User: The target is a CpXC domain-containing protein from Methylophaga sp.: MPMLRLSTDIKKCSNCSCLLDNREMERGSLILTRWTDGKTNHSLANISGDIRHDFLVKCPQCLYLVWFNQLQPIESINSFTSVQDPLKHSTAFSIPKFDDYIDELKSGRINVENEQALRKVAWWAGNDARRDREVNIRMLGDEIENLHTLAAMIDVSIVHDRLTKVEIKRELGLFDEAEHLISESFQYKHLERNKLFIQTLIQKQDHHVQAYPFIKFE

The starting design is a 69-residue minibinder: KRPNEKAFQKQVAIFKKMYLELRASGAVQNEDQAALFIDEVTRISLAKFTIEDTHEILDIMEEFVEKNS

Modelled complex:
Amino acid sequence: MPMLRLSTDIKKCSNCSCLLDNREMERGSLILTRWTDGKTNHSLANISGDIRHDFLVKCPQCLYLVWFNQLQPIESINSFTSVQDPLKHSTAFSIPKFDDYIDELKSGRINVENEQALRKVAWWAGNDARRDREVNIRMLGDEIENLHTLAAMIDVSIVHDRLTKVEIKRELGLFDEAEHLISESFQYKHLERNKLFIQTLIQKQDHHVQAYPFIKFE
Amino acid sequence: KRPNEKAFQKQVAIFKKMYLELRASGAVQNEDQAALFIDEVTRISLAKFTIEDTHEILDIMEEFVEKNS
């Protein structure tokens, strides 16, 4: 049973009623890169249970930010069916930029639970400028403020969230704090593997977001 | 440790069988496709089990995928 592709949902923009689809999320499904900040180029939410990159999207027609995961699908298209004109009356949503997320945080419309998720996707959006190793772009003041606020919200008694806080502190250049937070066991082998990689970055005083190594075939 | 041990072991067995079938069919041939399989394991496990059980499933399945790839 081939389980490697997702269905495509069609939903209505809450502001202008433009039909939106999530096809951009499916285009990244063939290659998975896992970043130390927890972002993937795939629709996988990390273990925290956050909805993928498609929970807040930008309507390409009216530029309004749409809480896509809160909308009911009008139609869902199975990705395993024949693709001839699969999305004839809808358009792909746009991915928000860092400033779009910061503007939404300032809107006064955000509850506490959504704030942490929104600050996390803002963190990822800021890092997107730095994922290409050939580019040396410094964090902006608003990015740094966002990360300090996000780090303060994290409950380190939850081991996967403690690893997230380690990465935030490492990216801020706070290597002593990162080393302190990473020193305790993460309990699970898959998290210990991630810990070992992050420790090498802390040891090198490398504050750059990095891709985790892939599991190698043969 | 877990209140539904039978369901846990059944799901792990299903994941192992599914991986071996995907390998035999050629649907998983490289590390990217194996990583996509682990992503599906994560998503399905979070829907059915606790976060703690999901971590344990991931420990089992990452090792299984490594040994059978």
């Amino acid at each position: 049973m081939p389980m490697l592709r997702l269905s495509t949902d069609i939903k209505k923009c809450s502001n202008c009623s433009c039909l939106l689809d999530n096809r951009e999320m499916e285009r990244g499904s063939l290659i998975l890169t896992r970043w130390t900040d927890g972002k993937t180029n795939h629709s996988l939410a990390n273990i925290s249970g956050d909805i993928r990159h498609d929970f807040l999207v930008k309507c390409p027609q009216c530029l309004y930010l749409v809480w896509f995961n809160q909308l009911q699908p009008i139609e869902s298209i199975n990705s395993f069916t024949s693709v001839q004109d699969p999305l004839k009356h809808s358009t792909a949503f746009s991915i928000p930029k860092f400033d779009d997320y910061i503007d939404e945080l300032k809107s006064g419309r955000i509850n506490v639970e959504n704030e942490q998720a929104l600050r996390k996707v803002a963190w990822w959006a800021g890092n997107d400028a730095r994922r290409d190793r050939e580019v040396n772009i410094r964090m902006l003041g608003d990015e740094i403020e966002n990360l300090h606020t996000l780090a303060a919200m994290i409950d380190v008694s939850i081991v996967h969230d403690r690893l997230t806080k380690v990465e935030i502190k490492r990216e801020l250049g706070l290597f002593d704090e990162a080393e302190h937070l990473i020193s305790e066991s993460f309990q699970y082998k898959h998290l210990e593997r991630n810990k070992l990689f992050i420790q090498t970055l802390i040891q090198k005083q490398d504050h750059h977001v990095q891709a985790y190594p892939f599991i190698k075939f043969e | 440790k877990r209140p539904n041990e039978k369901a846990f072991q059944k799901q792990v067995a299903i994941f192992k069988k599914m991986y071996l079938e995907l390998r035999a069919s050629g649907a998983v041939q490289n590390e990217d496709q194996a990583a996509l399989f682990i992503d599906e394991v994560t998503r399905i496990s979070l829907a059915k089990f606790t976060i703690e059980d999901t971590h344990e499933i991931l420990d089992i399945m990452e090792e299984f995928v490594e040994k059978n790839s």

Where does it sit?

Reply: The binder's helix 2 lies against target L30, I31, L32 and H42. Helix 3 meets target H160 and the stretch from Y188 to R193, and several binder residues gather around the target's tail, F214 to F217. Every structure and binding outcome here is computed, not measured.

User: Tell me whether L36Y affects how the binder binds the target.

Reply: It seems to: predicted binding improves. In helix 2, leucine packs against target L30 and H42. Tyrosine keeps both and reaches target L4 and L32, so the larger ring probably covers this mostly hydrophobic patch more fully. Binder A35 and V65 also gain contact with target F214 and I215, respectively. This becomes the best design so far, the base for the next round.

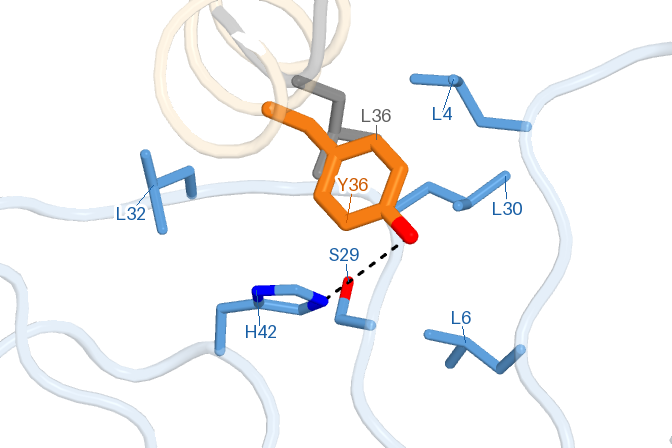
L36Y near target L4, L30, L32 and H42, with the old side chain gray, the new one orange and target residues blue. These views use one predicted model apiece and draw its polar contacts as dashes; the text follows the consensus of the predictions, so the two can differ.

User: Verdict on D39S?

Reply: Neutral, by prediction. Serine at this helix 2 position keeps aspartate's contact with target L32 but loses its hydrogen bond to target H42, which suggests that bond is dispensable. The mutation is not kept.

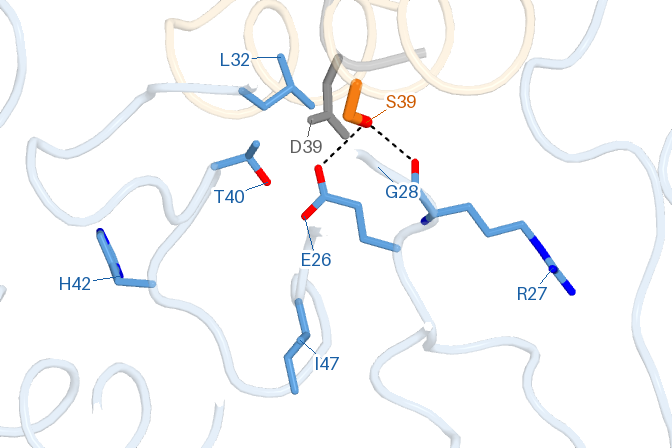
D39S near target L32, T40 and H42.

User: Does A35L strengthen binding to the target?

Reply: No, predicted binding gets weaker. Alanine in helix 2 touches target F214, while leucine also reaches target L32, R34 and I215. Binder V65 loses target I215, however, so the added bulk may disturb neighboring packing in this design. Alanine stays.

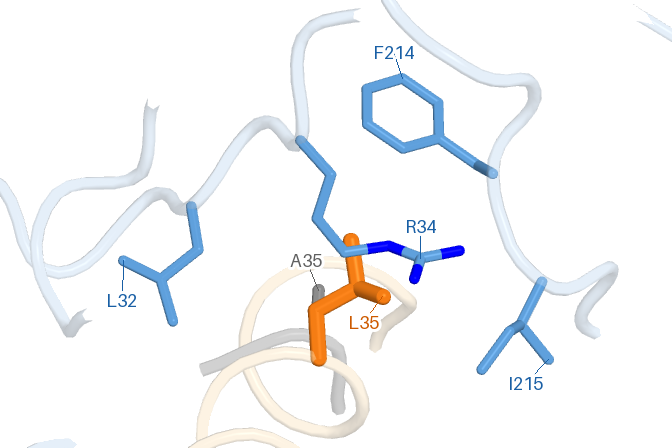
A35L among target L32, R34, F214 and I215.

User: How would you describe the impact of D32F, R43K and E62D on binding?

Reply: Negligible, the predictions suggest, although the binder shifts. In helix 2, F32 trades target I31 for T33 and D37, and K43 grazes target R52 and H53 where arginine had no steady partner. In helix 3, the shorter D62 preserves the salt bridge to target R193. Gains and losses elsewhere may cancel, and none of these is kept.

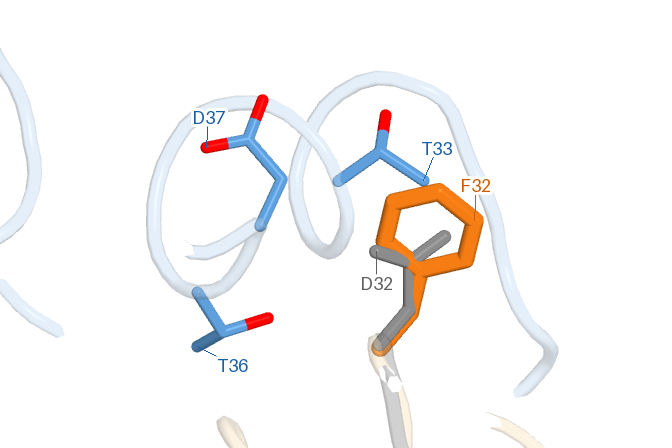
D32F near target T33, T36 and D37, with the old binder laid onto the new pose.

User: Are L22M, H55K and E66W together harmful or helpful to the complex?

Reply: Very harmful, as modelled, with no reliable placement of the binder. Before, L22 in helix 1 only brushes target M3. In helix 3, H55 hydrogen-bonds to target H160 and H190 and packs against Y188 and L191, while E66 pairs with target R193 and touches I215. Losing the histidine's network is a plausible cause, but this round cannot separate the mutations. All are dropped.

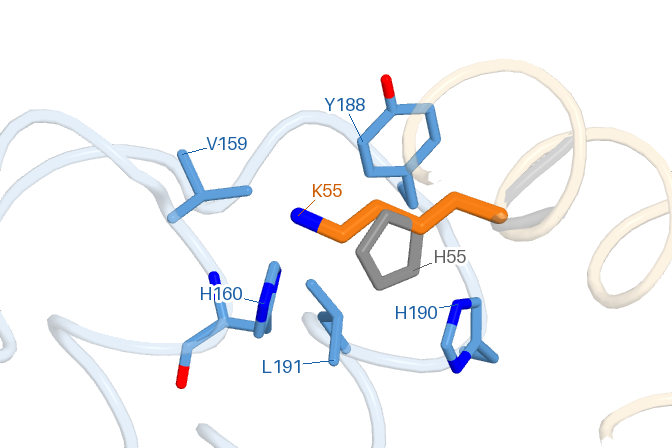
H55K near target H160, Y188, H190 and L191, with the variant laid onto the earlier design's pose.

User: Tell me whether E52L, H55F and E66M affect binding.

Reply: They seem to: predicted binding weakens sharply, and no trustworthy pose emerges. All lie in helix 3. E52 has little to lose, just grazing target Y188, but the replacements at 55 and 66 cannot reproduce the hydrogen bonds to the target histidines or the salt bridge to target R193. The blame cannot be divided here, and the set is discarded.

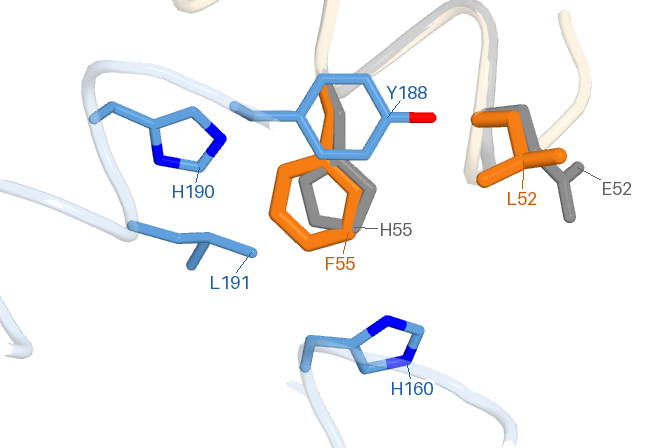
H55F and E52L near target H160, Y188, H190 and L191, with the variant laid onto the earlier design's pose.

User: Verdict on Q29W?

Reply: Strongly detrimental in the prediction. In the loop before helix 2, both glutamine and tryptophan only skim target F217. Binder V65 moves from target I215 to F217, while binder R23 and A35 lose target F217 and F214, respectively. The bulky ring may unsettle packing around the tail, though its own contacts don't explain so large a drop. Glutamine stays.

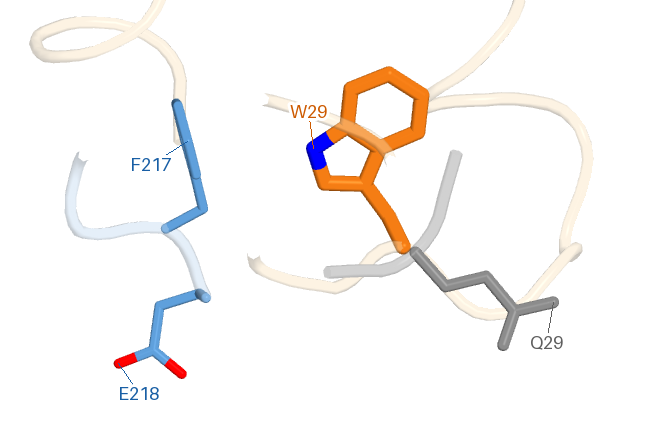
Q29W beside target F217 and E218.

User: Does Y36R strengthen binding?

Reply: No, binding is expected to weaken. Arginine keeps target L30 and L32 and adds a hydrogen bond to the backbone of target S29, but gives up L4 and H42. A flexible, charged chain probably suits this leucine-rich patch less well than a ring. Tyrosine stays.

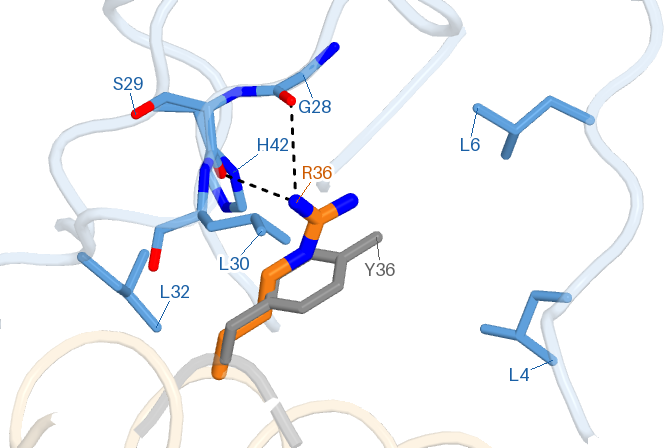
Y36R near target L4, S29, L30, L32 and H42.

User: How would you describe the impact of Y36L, E52Q and K67E?

Reply: Negative, most likely, going by the prediction. Of tyrosine's partners, leucine holds only target L32. In helix 3, position 52 still just brushes target Y188, and 67 has no steady partner either way. Reduced packing at 36 is the visible change, though its effect isn't isolated. None is kept.

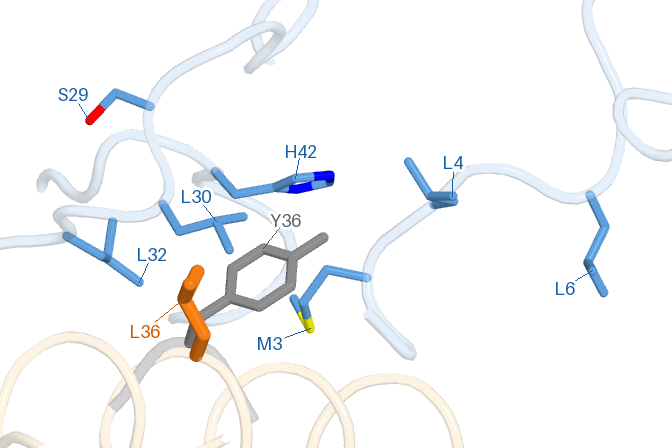
Y36L near target L4, L30, L32 and H42.

User: Is D59G harmful or helpful to the complex?

Reply: Very harmful, as computed. This helix 3 aspartate packs against target Y188 and K189 and hydrogen-bonds to the backbone of K189 and H190. Glycine merely grazes target H190, and the binder shifts. The change probably removes an anchor, and glycine may also loosen the helix. Aspartate stays.

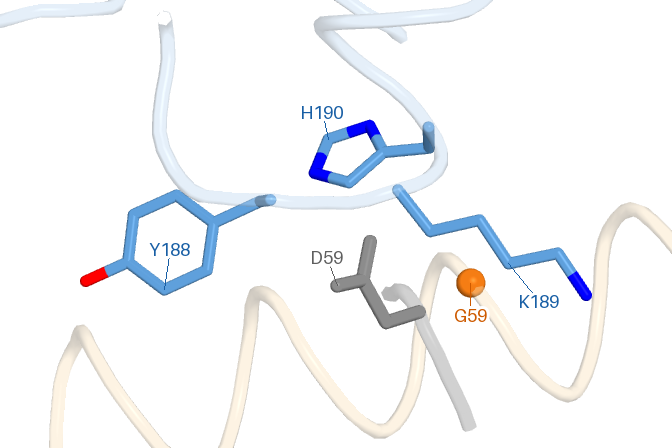
D59G beside target Y188, K189 and H190.

User: Tell me whether D59E, E63P and S69L affect binding.

Reply: They seem to: predicted binding falls steeply, leaving no dependable pose. Glutamate keeps the charge at 59 but may be too long for the same backbone hydrogen bonds. Proline replaces a light touch on target K189 and could kink helix 3, while the terminal S69 previously rests on target F217. Any could contribute, and all are dropped.

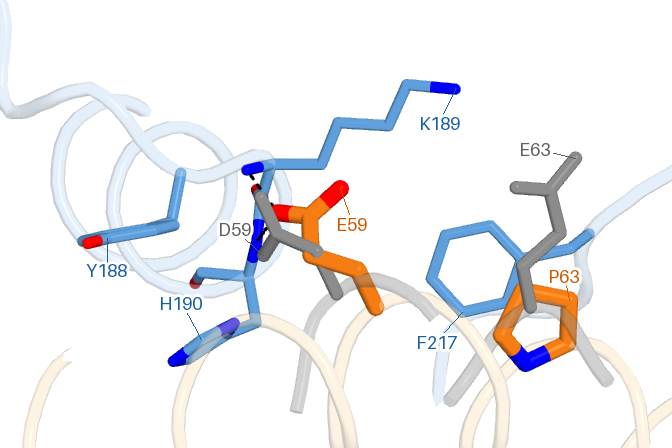
D59E and E63P near target Y188, K189, H190 and F217.

User: Verdict on E31M, E56F and V65T?

Reply: Strongly detrimental by prediction, with the binder's position left uncertain. Beforehand, E31 in helix 2 skims the target's tail. In helix 3, E56 skims target Y188 and V65 packs against target I215. Threonine is more polar and less helix-friendly than valine, but these modest contacts don't explain the size of the loss. The set is discarded.

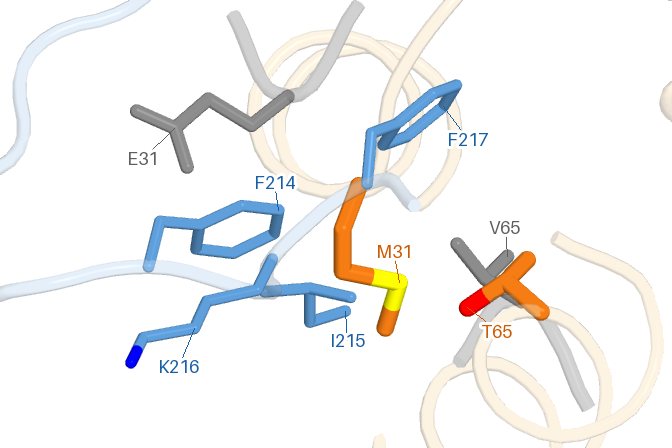
E31M and V65T near target F214 to F217, with the variant laid onto the earlier design's pose.

User: Does H55F alone strengthen binding?

Reply: No, predicted binding gets much weaker, and no convincing pose is found. Phenylalanine keeps an aromatic ring but cannot hydrogen-bond to target H160 and H190. The site probably needs histidine's compact shape and polar nitrogens together, which also fits the round with lysine. This mutation is enough to account for the earlier loss alongside E52L and E66M. Histidine stays.

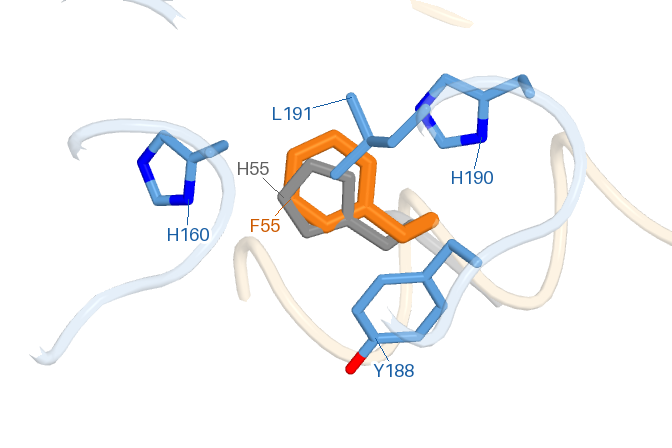
H55F among target H160, Y188, H190 and L191.

User: How would you describe the impact of R23W, A35N and E66L?

Reply: Negative, according to the prediction. W23 in helix 1 rests on target F217 as arginine does. N35 keeps target F214 and adds I215, which binder V65 loses, echoing A35L. L66 keeps target I215 but gives up the salt bridge to R193. Crowding or the lost charge pair could be responsible, and none is kept.

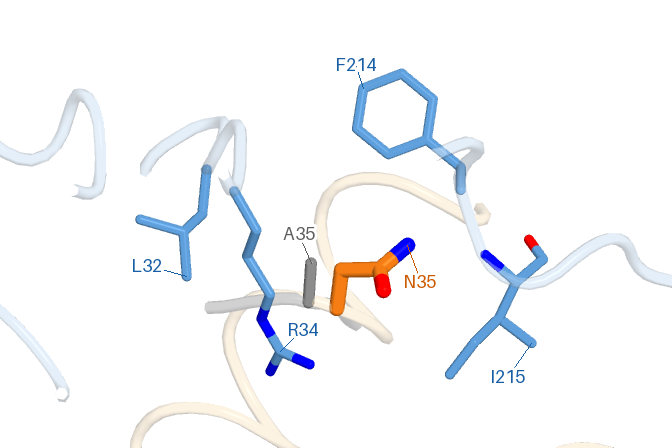
A35N near target L32, R34, F214 and I215.

User: Are P3K, Y36L and E40L harmful or helpful?

Reply: Neither; roughly neutral as modelled. Position 3, in the opening loop, has no steady target partner before or after. L36 loses target L4 but this time holds L30, L32 and H42, while L40 in helix 2 touches target L4 more lightly than glutamate. Leucine's fuller packing may explain why this fares better than the previous Y36L combination, so tyrosine's advantage seems to depend on context. The best design so far is unchanged.

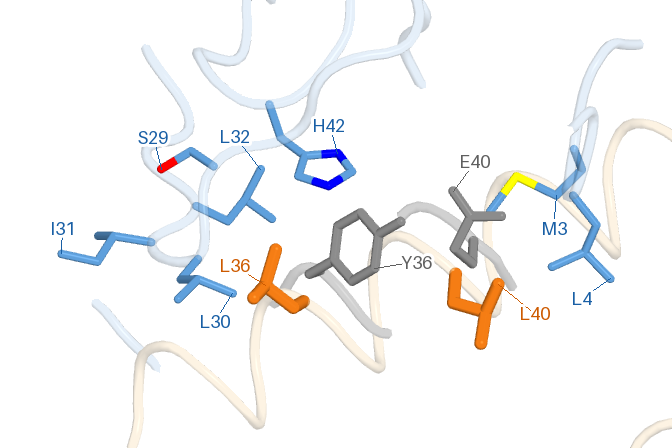
Y36L and E40L near target L4, L30, L32 and H42.

User: Tell me whether E21Y, V28Y and A34M affect binding.

Reply: They seem to: predicted binding weakens greatly, and the binder shifts. Y21 in helix 1 gains target M1, where glutamate had no steady partner. But loop residue V28 and helix 2 residue A34 both lose touch with target F217 when enlarged, as does binder R23. The larger side chains may spoil the niche for that ring, though none is tested alone. All are dropped.

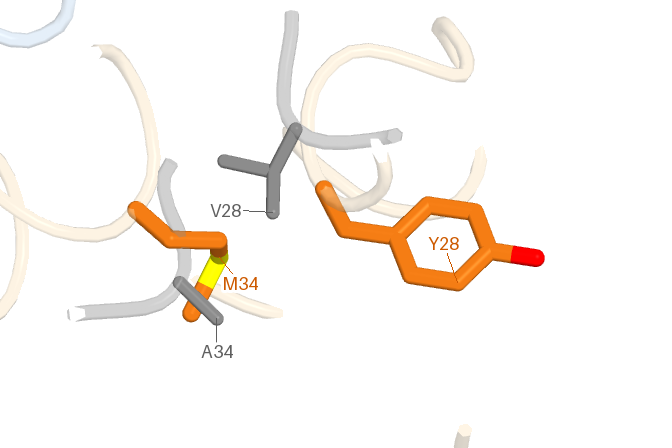
A34M and V28Y, with the old binder laid onto the new pose and no target residue close enough to draw.

User: Verdict on A35L, D39S and E62Y?

Reply: Beneficial, by prediction. Position 35 moves from target F214 to T33 and R34. S39 leaves target L32 but hydrogen-bonds to and packs against H42. Y62 trades the salt bridge with target R193 for packing on H190, a plausible partner for an aromatic ring. Alone, A35L is predicted to hurt and D39S to be neutral, yet both make different contacts here. The gain could come from E62Y or from the combination, since E62Y is never tried alone. All three are carried forward.

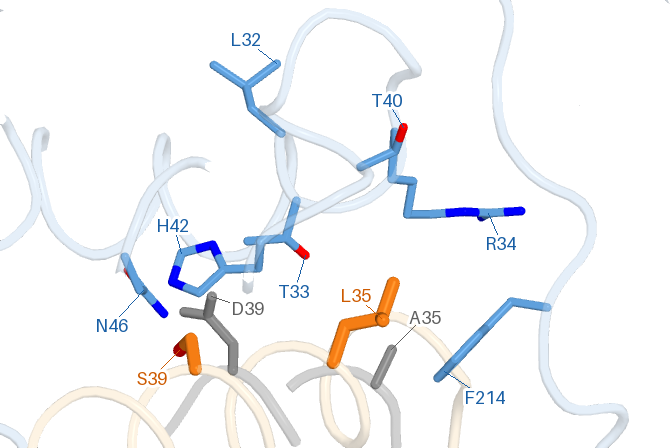
D39S and A35L near target T33, R34, H42 and F214.

User: Which design is best overall?

Reply: The one carrying A35L, L36Y, D39S and E62Y, with a confidently modelled interface and far better predicted binding than the start: KRPNEKAFQKQVAIFKKMYLELRASGAVQNEDQALYFISEVTRISLAKFTIEDTHEILDIMYEFVEKNS

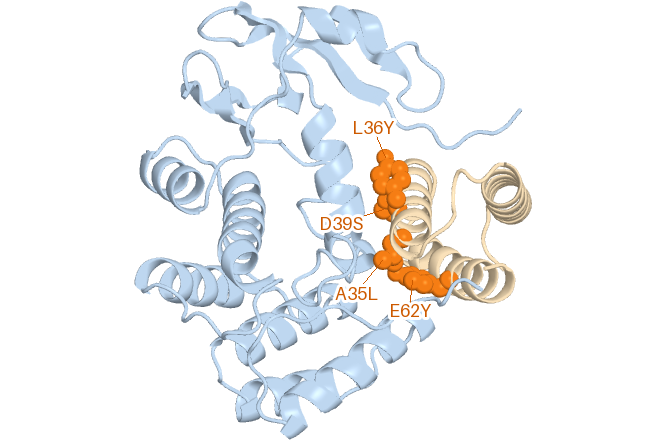
The final complex, with the target pale blue, the binder pale orange and side chains that differ from the start as orange spheres.

User: What does this target want from a binder?

Reply: The predictions favor two polar anchors on the binder's helix 3: histidine at 55, hydrogen-bonded to target H160 and H190, and aspartate at 59, gripping the backbone of target K189 and H190. On helix 2, they favor tyrosine at 36 over the target's L4 and L30 patch, with leucine sometimes adequate.

Binder L35, S39 and Y62 are favored as a set, meeting target T33 and R34, H42, and H190, respectively. The salt bridge from 62 appears expendable. Binder E66 keeps its own to target R193, and every variant replacing it fares worse, though always with other mutations. Binder R23, V28, A34 and S69 surround target F217.

The predictions argue against phenylalanine at 55, glycine at 59, arginine at 36, tryptophan at 29 and leucine at 35 on its own. Less certainly, they also disfavor added bulk at 28 and 34, where small side chains seem to leave room for the target's tail.